# Reviewing nanobody mutations against a probable Fe(2+)-trafficking protein

This site on the probable Fe(2+)-trafficking protein mixes aromatic rings and methionines with amides and charged side chains, spread over helices and loops. A binder has to cover the oily groups without stripping polar ones of water and leaving them unpaired. All structures and binding effects here are predicted by computation, not measured.

Target: MTRTVMCRKYQEELPGLERPPYPGAKGQDIFEHISQKAWADWQKHQTMLINEKRLNMMNAEDRKFLQAEMDKFFAGEEYAQAEGYVPPAE

Starting nanobody: QVQLQESGGGLVQPGGSLRLSCAASGFTISDSYMSWVRQAPGEGREWVSSILVKFGLTWYADSVKGRFTIARDNVKNTLYLLMDSLKSDDTAVYYCAKHYNVLFLDNPEYWGQGTQVTVSS

The predicted pose of the binder on its target:
Amino acid sequence: MTRTVMCRKYQEELPGLERPPYPGAKGQDIFEHISQKAWADWQKHQTMLINEKRLNMMNAEDRKFLQAEMDKFFAGEEYAQAEGYVPPAE
Amino acid sequence: QVQLQESGGGLVQPGGSLRLSCAASGFTISDSYMSWVRQAPGEGREWVSSILVKFGLTWYADSVKGRFTIARDNVKNTLYLLMDSLKSDDTAVYYCAKHYNVLFLDNPEYWGQGTQVTVSS
């Protein structure tokens, strides 16, 4: 029997994480509502953001930025499109 | 009983190279975010490099990019920092750290004891 969650990002029942990815309310929320697939996709996305924007994770403002991007990623993909968007008529 | 043991530090001339090792026990590094952080005498801690080991995804501080390489050996459960083109500014105690994710870099789960790197001109 495979543990599944209704994944907030993909809006379907998918395999969930085996345990919370980190302690605290946010970690528990991810455990309950974010699939293994969505979590892995976020891990790859966050690495791209850190490298592209040259974030320093010892810097509190950069951590706050990344936290906000995580929240948006699990709600949808709004910011990835905005950063790379170039209208066809440009 | 998570333990991190750094080694490989030493005295080196400017322009030289060193490879630092961080042997991990009590957990499997393949599922972890791992980092190197350094501290020079009388200064705060400075982040050097991180890796999400599972995917081999890496990132570096601007001060070391192009000169340092973070790597791992999942079979030996060991993290490495390959340092080339060393400068006197690189003199510090280098620490290996395990953290839940990048948001906890300033408060990692575990630190090692550190290994001294000295670049003497």

Numbering runs sequentially along each chain, not by an antibody scheme. Each variant is compared with its parent, the best design so far.

## F55L

In the binder's CDR2, Phe55 rests against target Gln43 and Lys44. When F55L is applied, binding should persist about unchanged. Leu55 meets target Thr47 in a shifted pose, where binder Trp59 gains contacts and binder Tyr33 loses its hydrogen bonds. These changes may offset each other, and the parent stays.

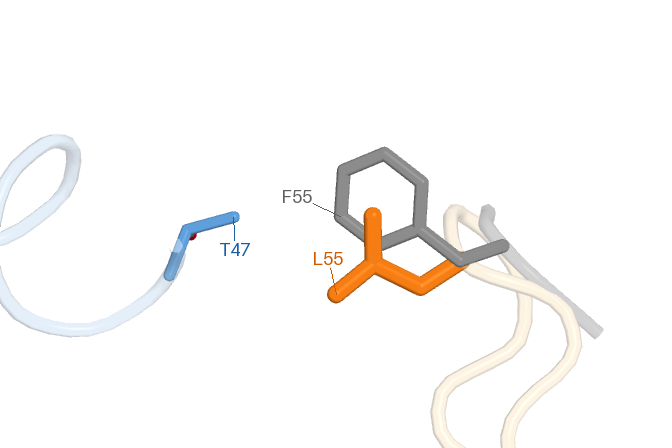
F55L beside target Thr47, with the parent overlaid on the new pose, the old side chain gray, the new one orange and target residues blue. Dashes in these pictures mark polar contacts in a single prediction; the discussion ignores those that don't recur across predictions.

## F104H

Phe104, in CDR3, lies against target Tyr22. Our model suggests that F104H has little effect on recognition. His104 keeps that contact, so either flat ring seems to serve. The mutation is not kept.

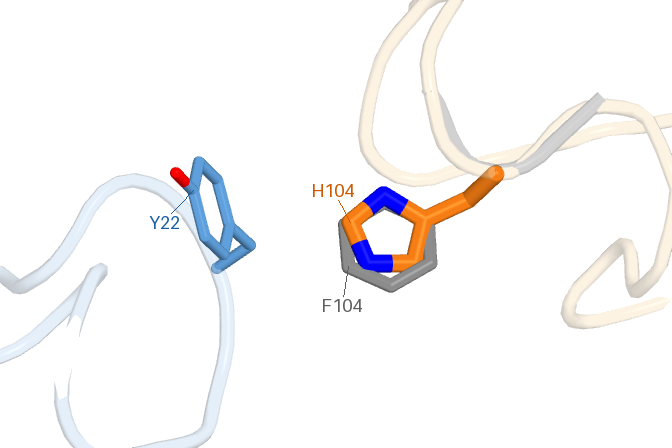
F104H beside target Tyr22.

## Y33Q and L103S

CDR1 Tyr33 hydrogen-bonds to target Gln43 and Gln46, while CDR3 Leu103 touches target Arg63 and Leu66. With Y33Q and L103S, the binder is expected to bind less tightly. No reliable pose emerges. Lost hydrophobic bulk is a plausible cause, but neither mutation can be blamed alone.

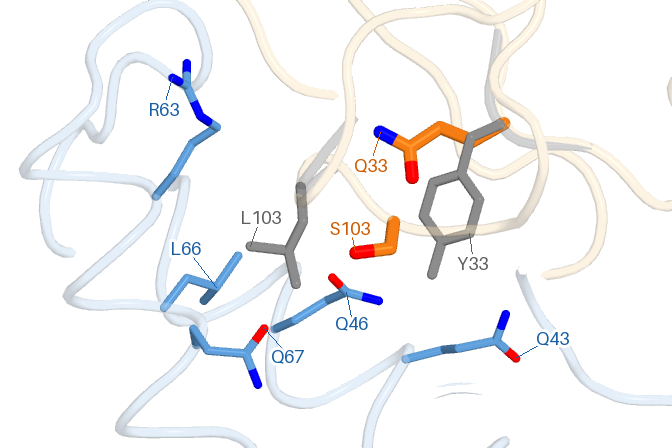
Y33Q and L103S overlaid on the parent's pose, with target Gln43, Gln46, Arg63 and Leu66.

## F55L and D106Q

Binder Phe55 contacts target Gln43 and Lys44; CDR3 Asp106 touches target Met58 and forms a salt bridge with Arg63. Together, F55L and D106Q make predicted binding essentially no different. Leu55 sits against target Ala40 and Gln43, and Gln106 hydrogen-bonds to target Arg63, perhaps standing in for the salt bridge. Neither is kept.

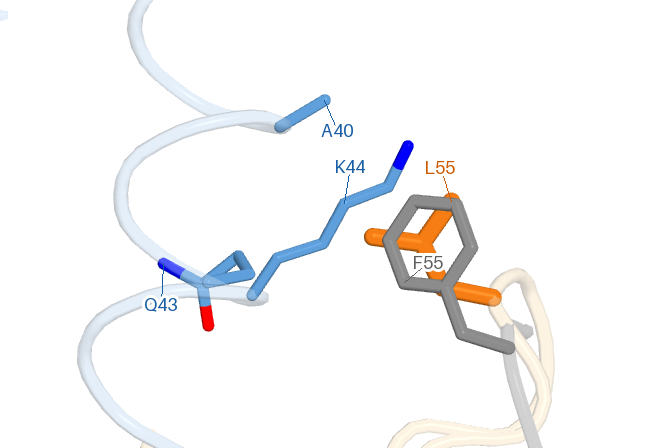
F55L with target Ala40, Gln43 and Lys44.

## W59L and D106R

CDR2 Trp59 covers target Thr47 and Ile50, and binder Asp106 pairs with target Arg63. There is reason to expect that W59L with D106R makes binding neither stronger nor weaker. Leu59 retains those neighbours. Arg106 brings a like charge near target Arg63 but hydrogen-bonds to the backbone of target Met58. The salt bridge appears dispensable, and the parent stays.

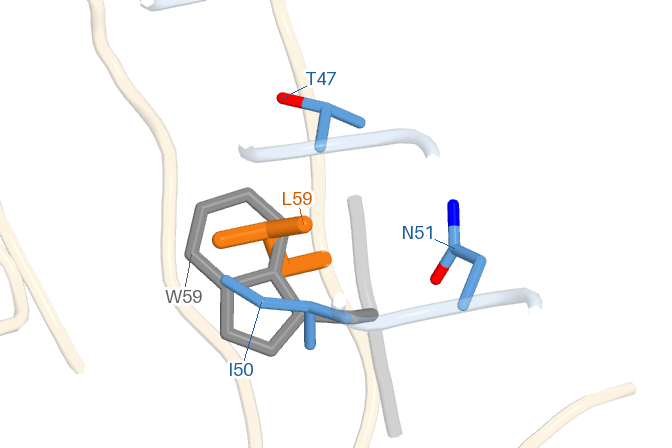
W59L with target Thr47, Ile50 and Asn51.

## L57R

CDR2 Leu57 leans on target Lys44 and Thr47. The L57R variant is predicted to bind about as strongly as the parent. It adopts a different pose, with Arg57 touching target Arg54 and hydrogen-bonding to the target backbone at Ile50 and Leu55. This looks like an exchange of comparable arrangements, and it is not carried forward.

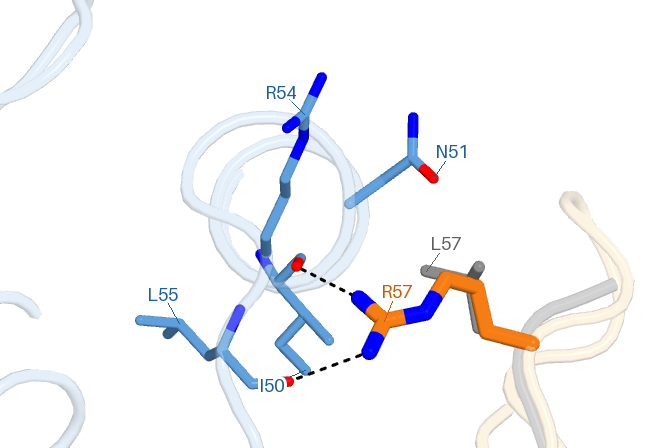
L57R with target Ile50, Arg54 and Leu55, the parent overlaid on the new pose.

## W59D

Binder Trp59 lies over target Thr47 and Ile50. When W59D is applied, contact with the target should weaken. The variant cannot be placed with confidence. Since leucine is tolerated here alongside D106R, the likely trouble is a short, charged side chain facing nonpolar surface.

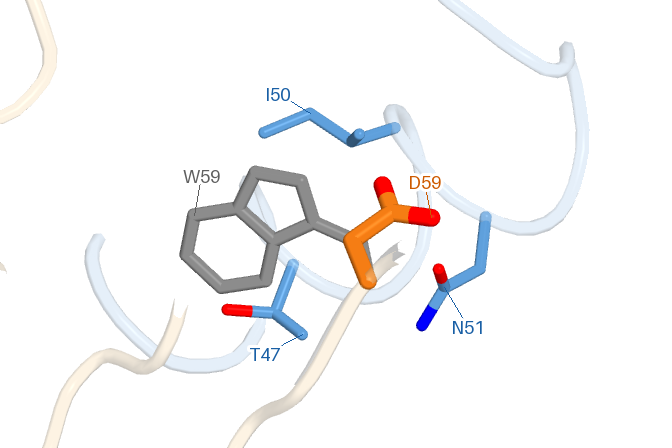
W59D overlaid on the parent's pose, with target Thr47, Ile50 and Asn51.

## N101F

CDR3 Asn101 touches target Tyr22. Our model suggests that N101F enhances recognition of the target. Phe101 also reaches target Trp39, Gln46 and Met70, probably burying surface that asparagine cannot. The pose shifts: binder Tyr33 loses its hydrogen bonds, while binder Trp59 bonds to the backbone of target Leu55. This variant becomes the parent.

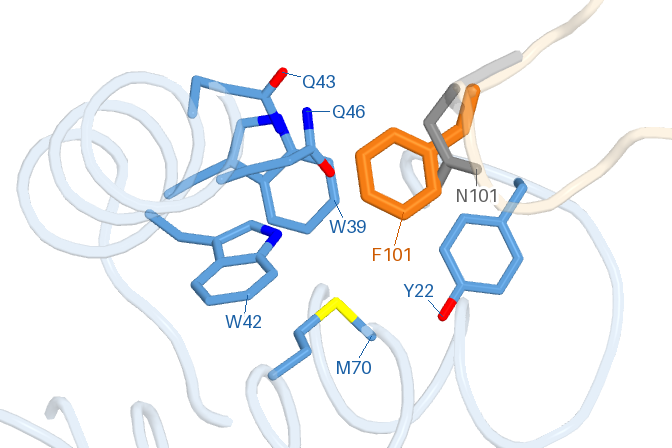
N101F with target Tyr22, Trp39, Gln46 and Met70.

## Y33F and F101Y

Binder Tyr33 now only grazes target Met57, and binder Phe101 sits among target Tyr22, Trp39, Gln46 and Met70. With Y33F and F101Y, the binder is expected to bind much more tightly. Phe33 settles against target Met57. Tyr101 keeps the aromatic contacts and hydrogen-bonds to target Trp42, Gln43 and Gln46. Its hydroxyl, which can both donate and accept, plausibly satisfies polar groups around the ring, though Phe33 may share the credit. Both mutations are carried forward.

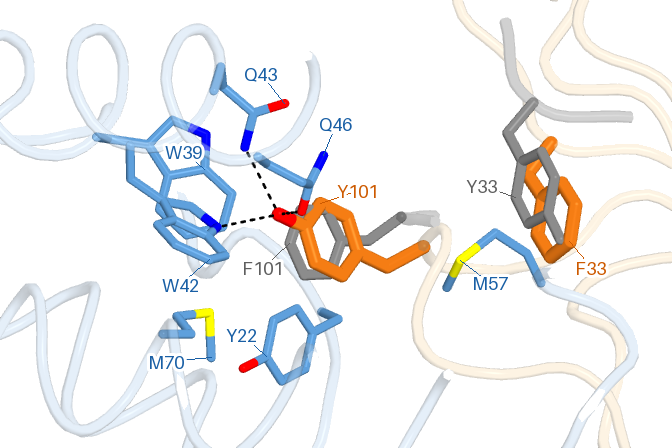
Y33F and F101Y with target Tyr22, Trp39, Trp42, Gln43, Gln46 and Met57.

## V53I and Y101F

CDR2 Val53 has no lasting contact with the target, whereas binder Tyr101 combines ring packing with hydrogen bonds. V53I with Y101F makes predicted binding far weaker. Ile53 likewise finds no steady partner, and Phe101 packs without those bonds. The missing hydroxyl is the likelier cause, although an indirect effect of Ile53 remains possible.

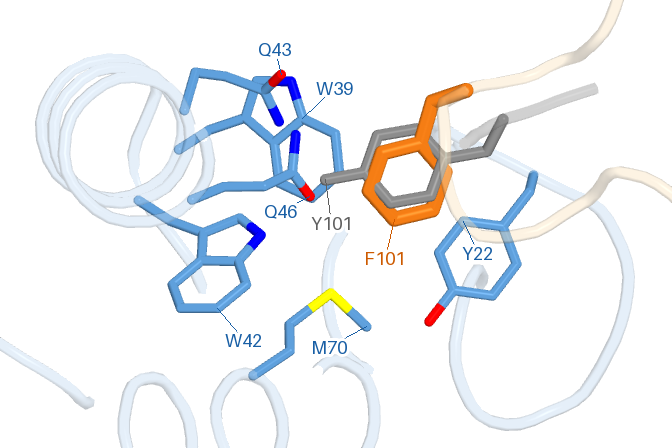
Y101F with target Tyr22, Trp39, Trp42, Gln43, Gln46 and Met70.

## W59M and Y100D

Binder Trp59 now spans target Ile50, Asn56, Met57 and Met58 and bonds to the target backbone at Leu55. CDR3 Tyr100 touches target Pro23. There is reason to expect that W59M with Y100D makes binding much weaker. In a shifted pose, Met59 reaches only target Thr47 and Ile50, and Asp100 makes no stable contact. Losing either ring could explain the drop.

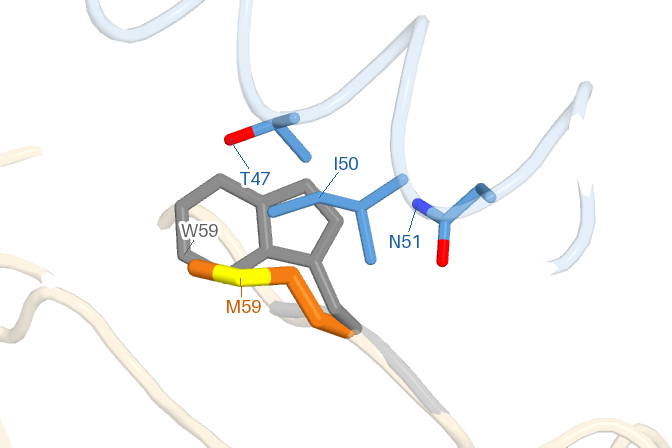
W59M with target Thr47, Ile50 and Asn51, the parent overlaid on the new pose.

## F55P and L57F

Binder Phe55 contacts target Thr47, while binder Leu57 merely brushes target Ile50 and Asn51. The variant with F55P and L57F is predicted to bind more strongly than the parent. Pro55 holds its contact, and Phe57 lies across target Thr47, Ile50 and Asn51. The broader ring may fill a gap, and proline may stiffen CDR2, but their effects are not separated. Both enter the parent.

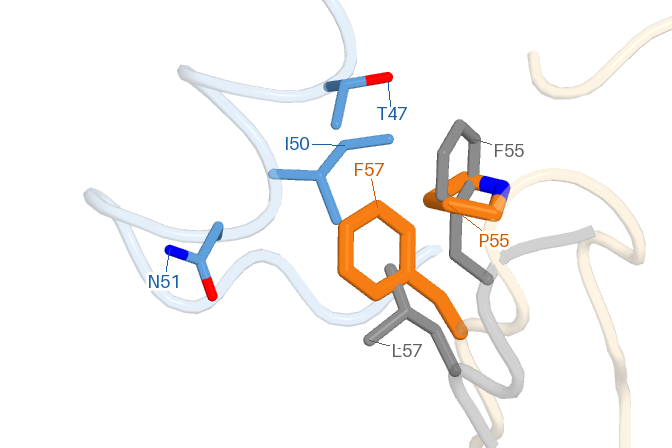
F55P and L57F with target Thr47, Ile50 and Asn51.

## V102P

CDR3 Val102 presses against target Met57. When V102P is applied, binding should weaken. Pro102 only skims target Gln46, Met57 and Arg63. Looser packing may be responsible, as may proline's restricted backbone next to binder Tyr101.

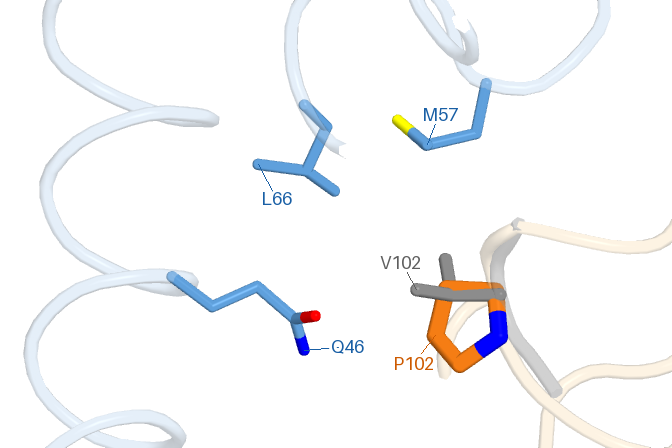
V102P with target Gln46, Met57 and Leu66.

## L52A and V102S

CDR2 Leu52 lightly touches target Gln46 and Ile50, and binder Val102 meets target Met57. Our model suggests that L52A with V102S severely hinders recognition. With no dependable pose, contacts cannot explain the result. Both mutations remove nonpolar bulk that may support the interface or the loops themselves.

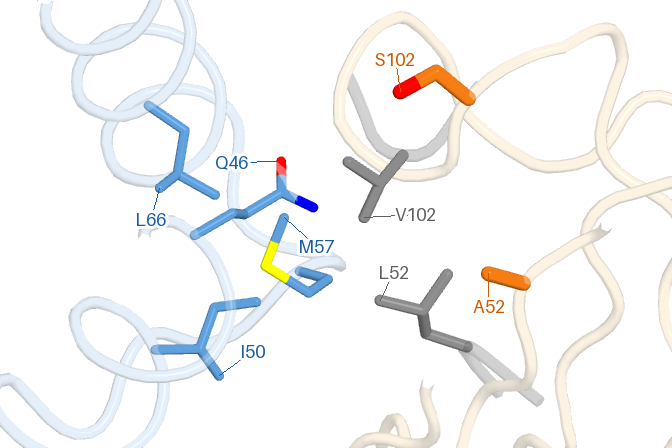
L52A and V102S with target Gln46, Ile50, Met57 and Leu66.

## Y101N

Binder Tyr101 adjoins target Tyr22 and Trp39 and hydrogen-bonds to target Trp42, Gln43 and Gln46. Y101N makes computed binding weaker. Asn101 keeps only target Tyr22. This mutation isolates the position and suggests that polarity is not enough without the ring's reach and surface.

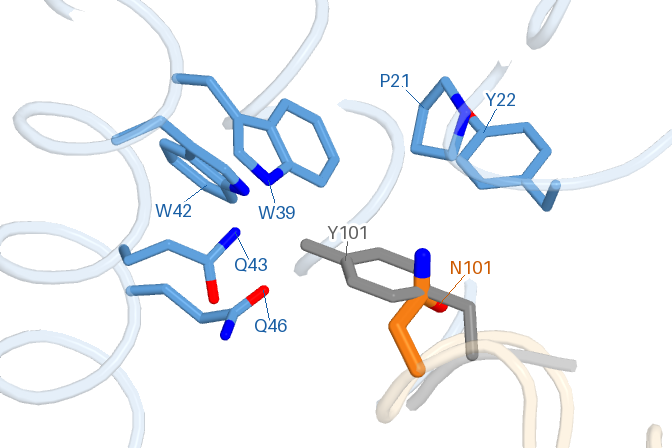
Y101N with target Tyr22, Trp39, Trp42, Gln43 and Gln46.

## P55I and W59L

Binder Pro55 touches target Thr47, while binder Trp59 engages target Ile50 and the target loop from Leu55 to Met58. There is reason to expect that P55I with W59L makes binding far weaker. The pose is uncertain. Leucine cannot supply the indole's hydrogen bond, and removing proline may add to the cost.

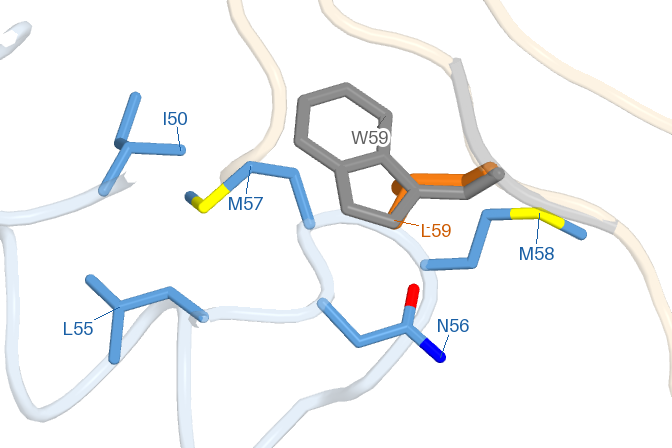
W59L overlaid on the parent's pose, with target Ile50 and Leu55 through Met58.

## W59L and Y100F

Binder Trp59 holds target Ile50 and that same loop, and binder Tyr100 rests on target Pro23. The variant with W59L and Y100F is predicted to bind far more weakly than the parent. Phe100 preserves its contact, but Leu59 keeps only target Ile50. As the pose shifts, binder Phe33 and Ser50 lose target Met57 and Met58, respectively. W59L is the likelier cause, though it is not isolated. Leucine may be tolerated in the starting design because Trp59 does not engage the loop there.

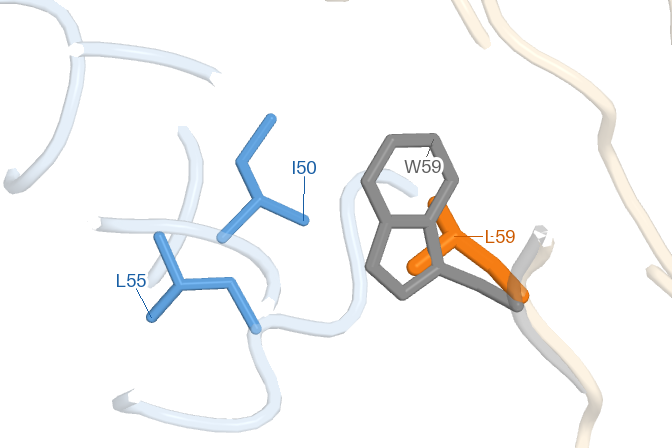
W59L with target Ile50 and Leu55, the parent overlaid on the new pose.

## The design with Y33F, F55P, L57F and N101Y

The best design overall is the variant that adds F55P and L57F to a parent carrying Phe33 and Tyr101. Its interface is modelled with confidence, and its predicted binding is far stronger than that of the start.

Final nanobody: QVQLQESGGGLVQPGGSLRLSCAASGFTISDSFMSWVRQAPGEGREWVSSILVKPGFTWYADSVKGRFTIARDNVKNTLYLLMDSLKSDDTAVYYCAKHYYVLFLDNPEYWGQGTQVTVSS

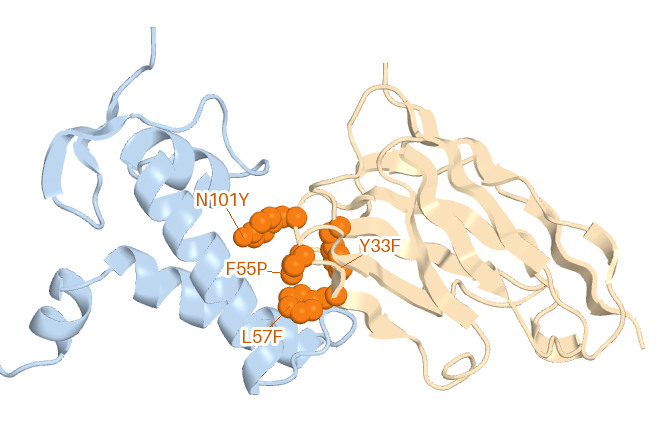
The final complex, with the target pale blue, the binder pale orange and side chains that differ from the start as orange spheres.

## What this target wants

The predictions favor aromatic residues that also hydrogen-bond at binder positions 101 and 59. Tyrosine at 101 sets its ring against target Tyr22 and Trp39 while bonding to target Trp42, Gln43 and Gln46. Tryptophan at 59 covers target Ile50 and Asn56 through Met58 and bonds to the backbone of target Leu55.

Around these anchors, they favor nonpolar packing: binder Phe33 and Val102 against target Met57, and binder Pro55 with Phe57 along the helix bearing target Thr47. A ring at binder position 100 and leucines at 52 and 103 are prudent to keep, though that evidence comes from paired mutations. Binder positions 104 and 106 look more permissive, at least in the starting design.

The predictions argue against aspartate at binder position 59, smaller side chains there once tryptophan engages the target loop, loss of the ring or hydroxyl at 101, and proline at 102. A mutation tolerated in one pose should be checked again whenever the pose shifts.